Researcher: What surface of the target does this minibinder cover?

Modeller: It covers two neighbouring patches on the seed plant CST complex subunit STN1. One is a largely hydrophobic helix face with charged edges, and the other is a group of strands and loops where an aspartate sits among nonpolar side chains. The structures are computed, so every effect on binding is a prediction rather than a measurement.

Researcher: The target sequence is: MGPPLHLVHIKILAADLLSLTVLQTSRPSFLRRGRTVTRAELVGIVVSRDRREKFLRFLIDDGTGCVPCVLWLNHQYLNANVSSELSASDPNAEMALKMSEEVCLGTLLRVRGKIVMYRGAIQIAVRDVVLEKDPNVEVLHWLQCVRLAKECYDLPPPSAPGAT

The 78-residue starting binder is: MKGFDKLSPFAKERVNTIVAQAKILIKEADVSEEEGKKFVTRKARYLYKFGQISKEEYEIILEIGFEVVKEVIAKRNQ

Predicted complex (target, then binder):
């Protein structure tokens, strides 16, 4: 018995992530076969990267699709010419910069983060990045994605009329 | 055997991964032969684009992958 799906990073193929249903509310919600999903885990190759002052944007391609990922770098305190009253470096900024160094073209990367909508497109707001050196991890991830889809998303959605 | 022995150890590992993934797509996601071949091509193209395999290795991986796609599709239709 695992935790509820909306509380964990669901393992999902890029094609399935990009085809999620988006509810048009004041705060976008994402549904897979009627079930709410909020966090995703992807494994794929970095096929582009673009470093900006405030964030690193990159694309992950697992062969089924290309997912935009955004890693916030927390440079606002340092780049705005606003007085930084912090006497020590921001630990979140240090972690974000360290993760940004792991994002290299052509490498296999595991990305976890929140599913968000930006300018009409689904993307990942990155929380964690891990360089994967073992190609067997990629195949295992795919098997887990298929298993999760079959066990958790092939059932009728929770909002079916019979749910009362 | 279709050129597999000519592949570097890295390329051998990558084609085995690509083939495993293509089988999953065909068996579990019910993709067509054309879609399976597109997947193989997409994965191999990135390996070549980022300089991880030679052009000869790229062509060998395509041949191996396409043959496996055809075999798995044929088996699915039995």
């Amino acid at each position: 018995m695992g935790p509820p799906l909306h509380l964990v990073h669901i393992k999902i193929l890029a094609a399935d992530l990009l085809s999620l249903t988006v509810l048009q509310t004041s705060r976008p919600s994402f549904l897979r076969r009627g079930r709410t999903v909020t966090r995703a885990e992807l494994v794929g190759i970095v096929v582009s990267r673009d470093r900006r002052e405030k964030f690193l944007r990159f694309l992950i391609d697992d062969g089924t699709g290309c997912v935009p990922c955004v890693l916030w770098l927390n440079h606002q305190y340092l780049n705005a010419n606003v007085s930084s009253e912090l006497s020590a470096s921001d630990p979140n900024a240090e972690m974000a910069l360290k993760m940004s160094e792991e994002v290299c073209l052509g490498t296999l990367l595991r990305v976890r983060g929140k599913i968000v909508m930006y300018r009409g497109a689904i993307q990942i707001a990155v929380r964690d990045v891990v360089l994967e050196k073992d190609p067997n991890v990629e195949v295992l991830h795919w098997l887990q994605c298929v298993r999760l889809a079959k066990e958790c998303y092939d059932l009728p959605p929770p909002s079916a009329p019979g749910a009362t | 055997m279709k050129g597999f022995d000519k592949l570097s150890p890295f390329a051998k590992e990558r084609v085995n991964t690509i083939v495993a993934q293509a089988k999953i797509l065909i068996k579990e996601a019910d993709v067509s032969e054309e879609e399976g071949k597109k997947f193989v091509t997409r994965k191999a193209r990135y390996l070549y684009k980022f300089g991880q395999i030679s052009k000869e290795e790229y062509e060998i991986i395509l041949e191996i992958g396409f043959e496996v796609v055809k075999e798995v599709i044929a088996k699915r239709n039995q």

How do they meet?

Modeller: The binder's first helix lies along the target helix, from P135 to K150. Its second helix covers the target's V47, D61, G63, L105 and G106.

Researcher: What does T17V do, in the binder's first helix?

Modeller: T17 rests against the target's V139. The mutation brings a predicted gain, and this variant becomes the working design. V17 touches the target's P135 and E138 as well as V139. Replacing a hydroxyl with a methyl keeps the branched shape and probably suits this mostly nonpolar spot.

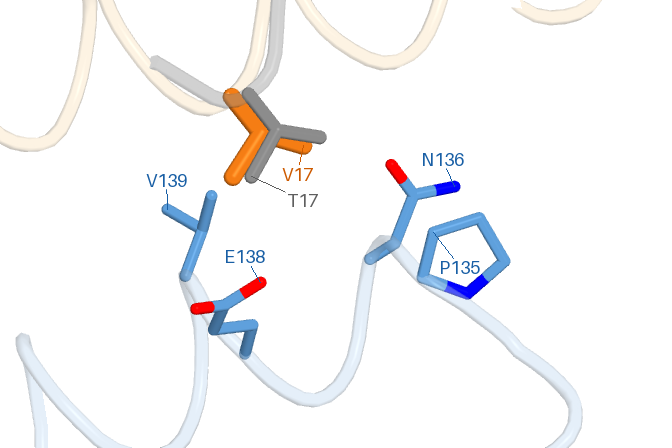
T17V beside target P135, E138 and V139, with the old side chain gray, the new one orange and target residues blue. Each close-up shows one of several predicted models, with close polar atoms joined by dashes; the text counts only contacts that most of the models share.

Researcher: What about E28K together with R42E?

Modeller: On the first helix, E28 touches target V146 and forms a salt bridge with K150. On the second, R42 pairs with target D61 and touches G63. The predicted loss is large, and no reliable pose emerges. Both reversals would bring like charges together, a plausible cause, though their effects can't be separated.

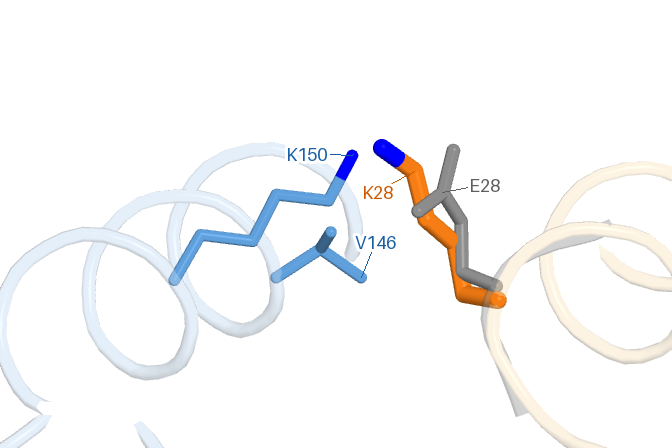
E28K near target V146 and K150, overlaid on the working design's pose.

Researcher: And Y46A with F50M, on the second helix?

Modeller: Y46 lies against target V47 and D61, hydrogen bonding to the latter, while F50 covers target V47, L105 and G106. The pair gives a large predicted loss. The binder has no convincing placement, perhaps because removing both rings takes away too much packing surface.

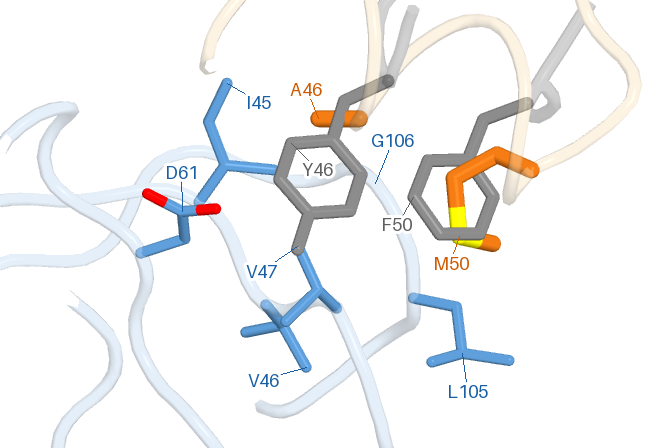
Y46A and F50M with target V47, D61, L105 and G106.

Researcher: How does V17E fare?

Modeller: V17 contacts target P135, E138 and V139. Glutamate produces a predicted loss, so valine stays. E17 keeps only P135, and the binder shifts. Its E13 leaves target P135, its A20 leaves V139, and its R14 loses a salt bridge to E138, although its Q21 and I24 find new contacts. A carboxylate probably fits poorly between nonpolar side chains and the target's acidic E138.

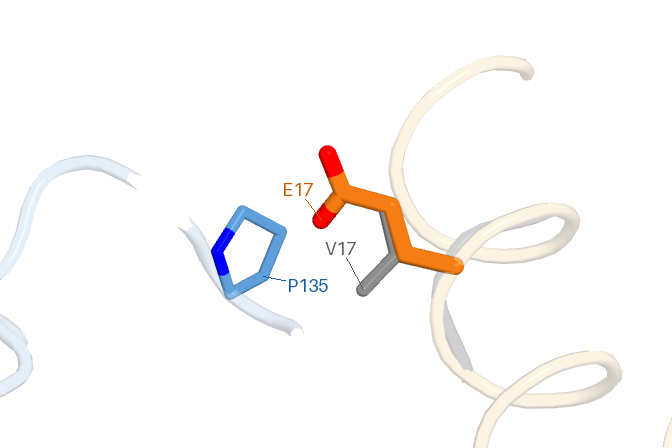
V17E beside target P135, with the earlier binder overlaid on the new pose.

Researcher: What happens with F39L and R42K?

Modeller: Both are on the second helix, where F39 touches target G63 and W142, and R42 meets D61 and G63. Together they yield a predicted gain and join T17V in the working design. L39 keeps the same partners. K42 retains the salt bridge and G63 contact, and also nestles against D61, while binder Q21 loses its hydrogen bond to target E138. The smaller side chains may fit better while preserving the chemistry, but neither mutation can be credited alone.

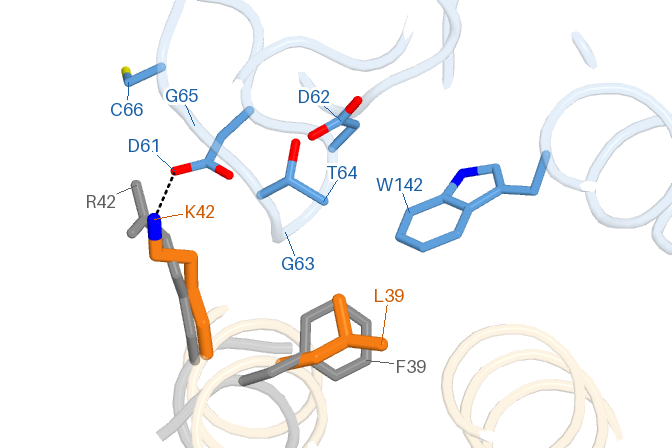
F39L and R42K with target D61, G63 and W142.

Researcher: What does K42H change?

Modeller: K42 sits against target D61 and G63, pairing its charge with the aspartate. A large predicted loss follows. H42 touches both and hydrogen bonds to D61, but the salt bridge is gone, as is binder I24's contact with target V146. Histidine is shorter and mostly neutral, which suggests that a hydrogen bond alone is insufficient here.

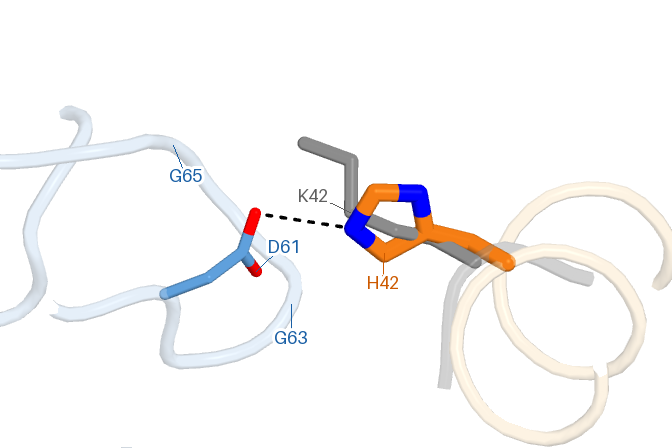
K42H beside target D61 and G63.

Researcher: How about I24Y combined with Y46V?

Modeller: I24, on the first helix, fits against target W142, L143 and V146. Y46 now touches target I45 as well as V47 and D61. This variant shows a large predicted loss and has no dependable pose. Tyrosine may crowd the target helix, while valine lacks the reach and hydroxyl to bond with D61. Either or both could be responsible.

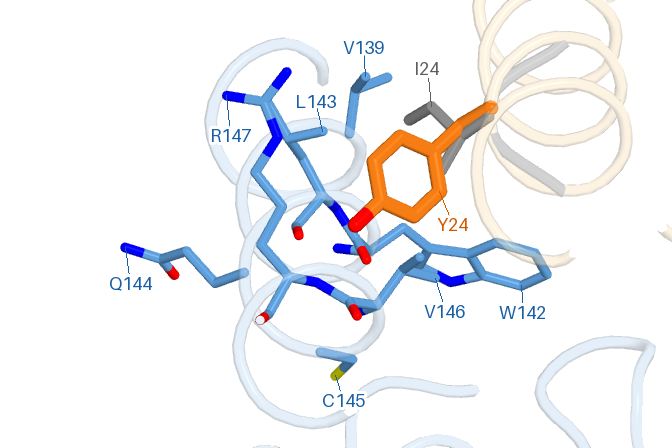
I24Y near target W142, L143 and V146, overlaid on the working design's pose.

Researcher: And E13K?

Modeller: E13, on the first helix, leans on target P135. Predicted binding is essentially unchanged, and the working design keeps E13. K13 only grazes P135. Nearby contacts reshuffle, with binder R14 picking up P135 and giving up its salt bridge to target E138. The charge at this edge position seems to matter little.

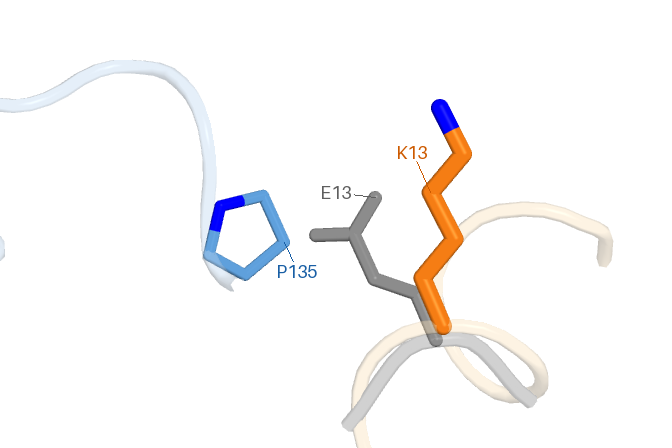
E13K beside target P135.

Researcher: What comes of I24S?

Modeller: I24 meets the target's hydrophobic cluster of W142, L143 and V146. With serine there is a large predicted loss. The binder can't be placed with confidence, probably because a small polar side chain leaves that cluster poorly covered.

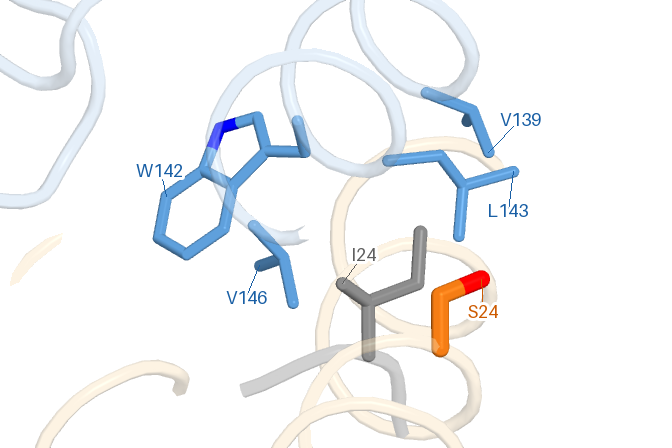
I24S with target W142, L143 and V146.

Researcher: What about V17T plus K42M?

Modeller: V17 touches target P135, E138 and V139, and K42 engages D61 and G63. The result is a large predicted loss. T17 reaches only P135, M42 merely brushes D61 and G63, and some packing by binder A20, I24 and Y46 disappears. Threonine is already the less favored choice at 17, and methionine can't form a salt bridge, so both may contribute.

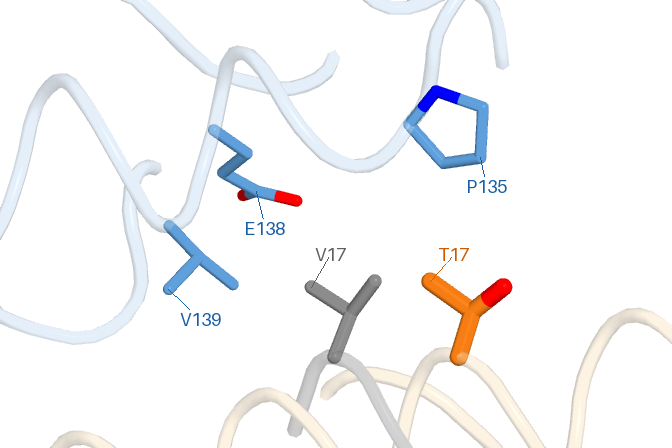
V17T beside target P135, E138 and V139.

Researcher: How does L39Q compare?

Modeller: L39 spans target G63 and W142, where the two patches meet. Glutamine causes a large predicted loss. No trustworthy pose remains to inspect, but burying a polar amide at this junction is likely to be costly.

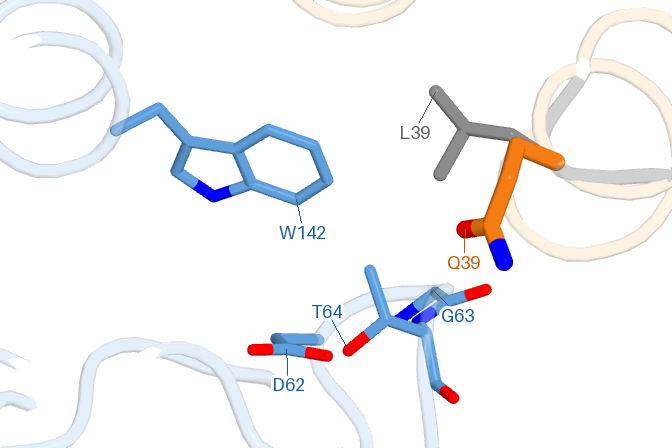
L39Q near target G63 and W142, overlaid on the working design's pose.

Researcher: And K42G?

Modeller: K42 supplies the salt bridge to target D61 and contacts G63. Removing its side chain leads to a large predicted loss. G42 makes no consistent contact with the target, and binder R14 loses its pairing with target E138. This fits a need for positive charge near D61, though glycine may also destabilize the helix.

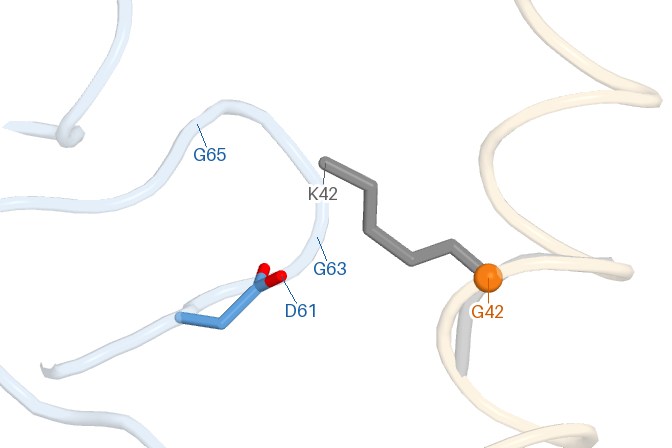
K42G with target D61 and G63.

Researcher: What is the effect of F50L?

Modeller: F50 lays its ring over target V47, L105 and G106. The predicted loss with leucine is large. L50 only skims target I45, V46, L105 and G106, and binder I24, K42 and Y46 each lose some packing. Hydrophobicity alone appears insufficient, and the patch may need the ring's breadth.

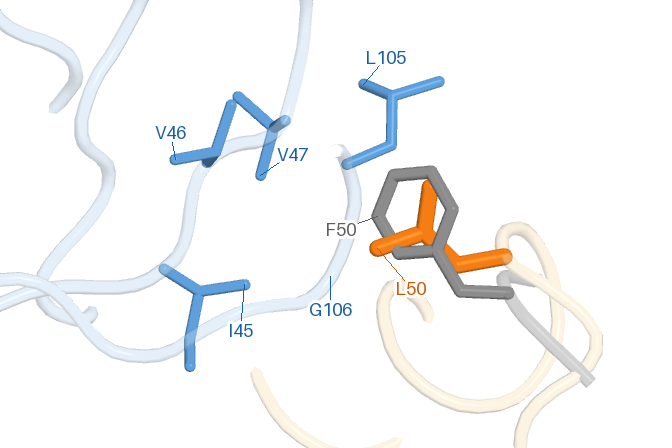
F50L among target I45, V46, V47, L105 and G106.

Researcher: What about Y46M?

Modeller: Y46 rests on target I45, V47 and D61 and hydrogen bonds to D61. This mutation gives a large predicted loss. M46 still touches V47 and D61, but lacks the hydrogen bond and the I45 contact, and binder K42 no longer lies snugly against D61. Tyrosine probably suits this spot because it offers both a ring and a hydroxyl.

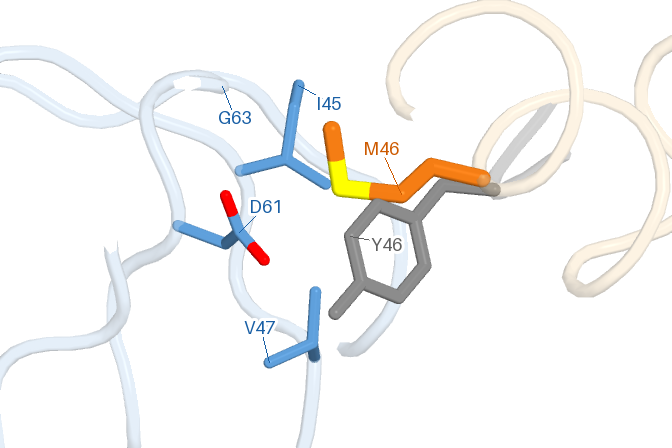
Y46M beside target I45, V47 and D61.

Researcher: How does F50Q fare?

Modeller: F50's partners are target V47, L105 and G106. Glutamine brings a large predicted loss, with no well-defined pose. A flexible polar side chain presumably makes a poor cover for this nonpolar patch.

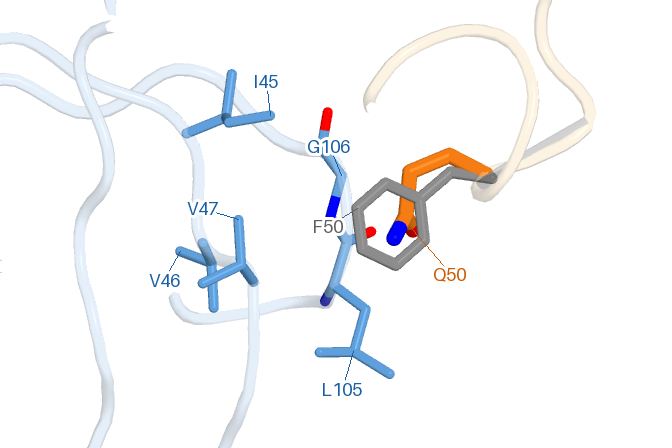
F50Q near target V47, L105 and G106, overlaid on the working design's pose.

Researcher: Which design comes out best overall?

Modeller: The one carrying T17V, F39L and R42K. It shows a large predicted gain over the start, and its interface is modelled with confidence.

Its sequence is: MKGFDKLSPFAKERVNVIVAQAKILIKEADVSEEEGKKLVTKKARYLYKFGQISKEEYEIILEIGFEVVKEVIAKRNQ

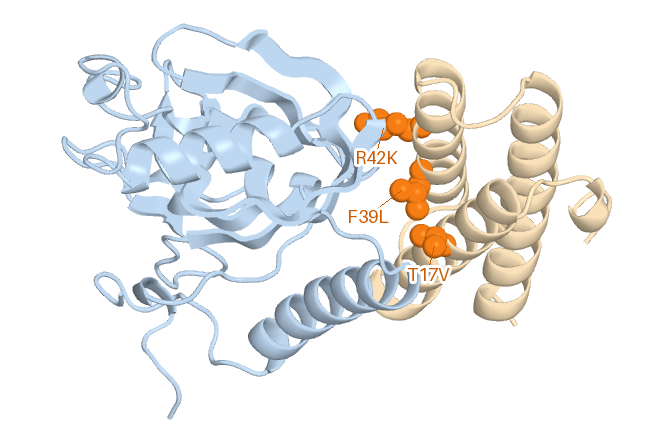
The final complex, with the target pale blue, the binder pale orange and the side chains from T17V, F39L and R42K as orange spheres.

Researcher: So what does this target want from a binder?

Modeller: Along the target helix, the predictions favor nonpolar binder side chains: valine at 17 against P135 and V139, isoleucine at 24 against W142, L143 and V146, and leucine at 39 between W142 and G63. Over the strands and loops, they favor a long, positively charged residue at 42 and tyrosine at 46, both engaging target D61, with phenylalanine at 50 covering V47, L105 and G106.

The advantage of L39 and K42 over the starting residues rests on the pair together. Binder E28 forms salt bridges with target R147 and K150 in the final model, so an acid looks suitable there, though no variant isolates it.

The predictions argue against polar replacements at binder positions 17, 24, 39 and 50, against removing the positive charge at 42, and against trading the rings at 46 and 50 for nonaromatic side chains, even hydrophobic ones.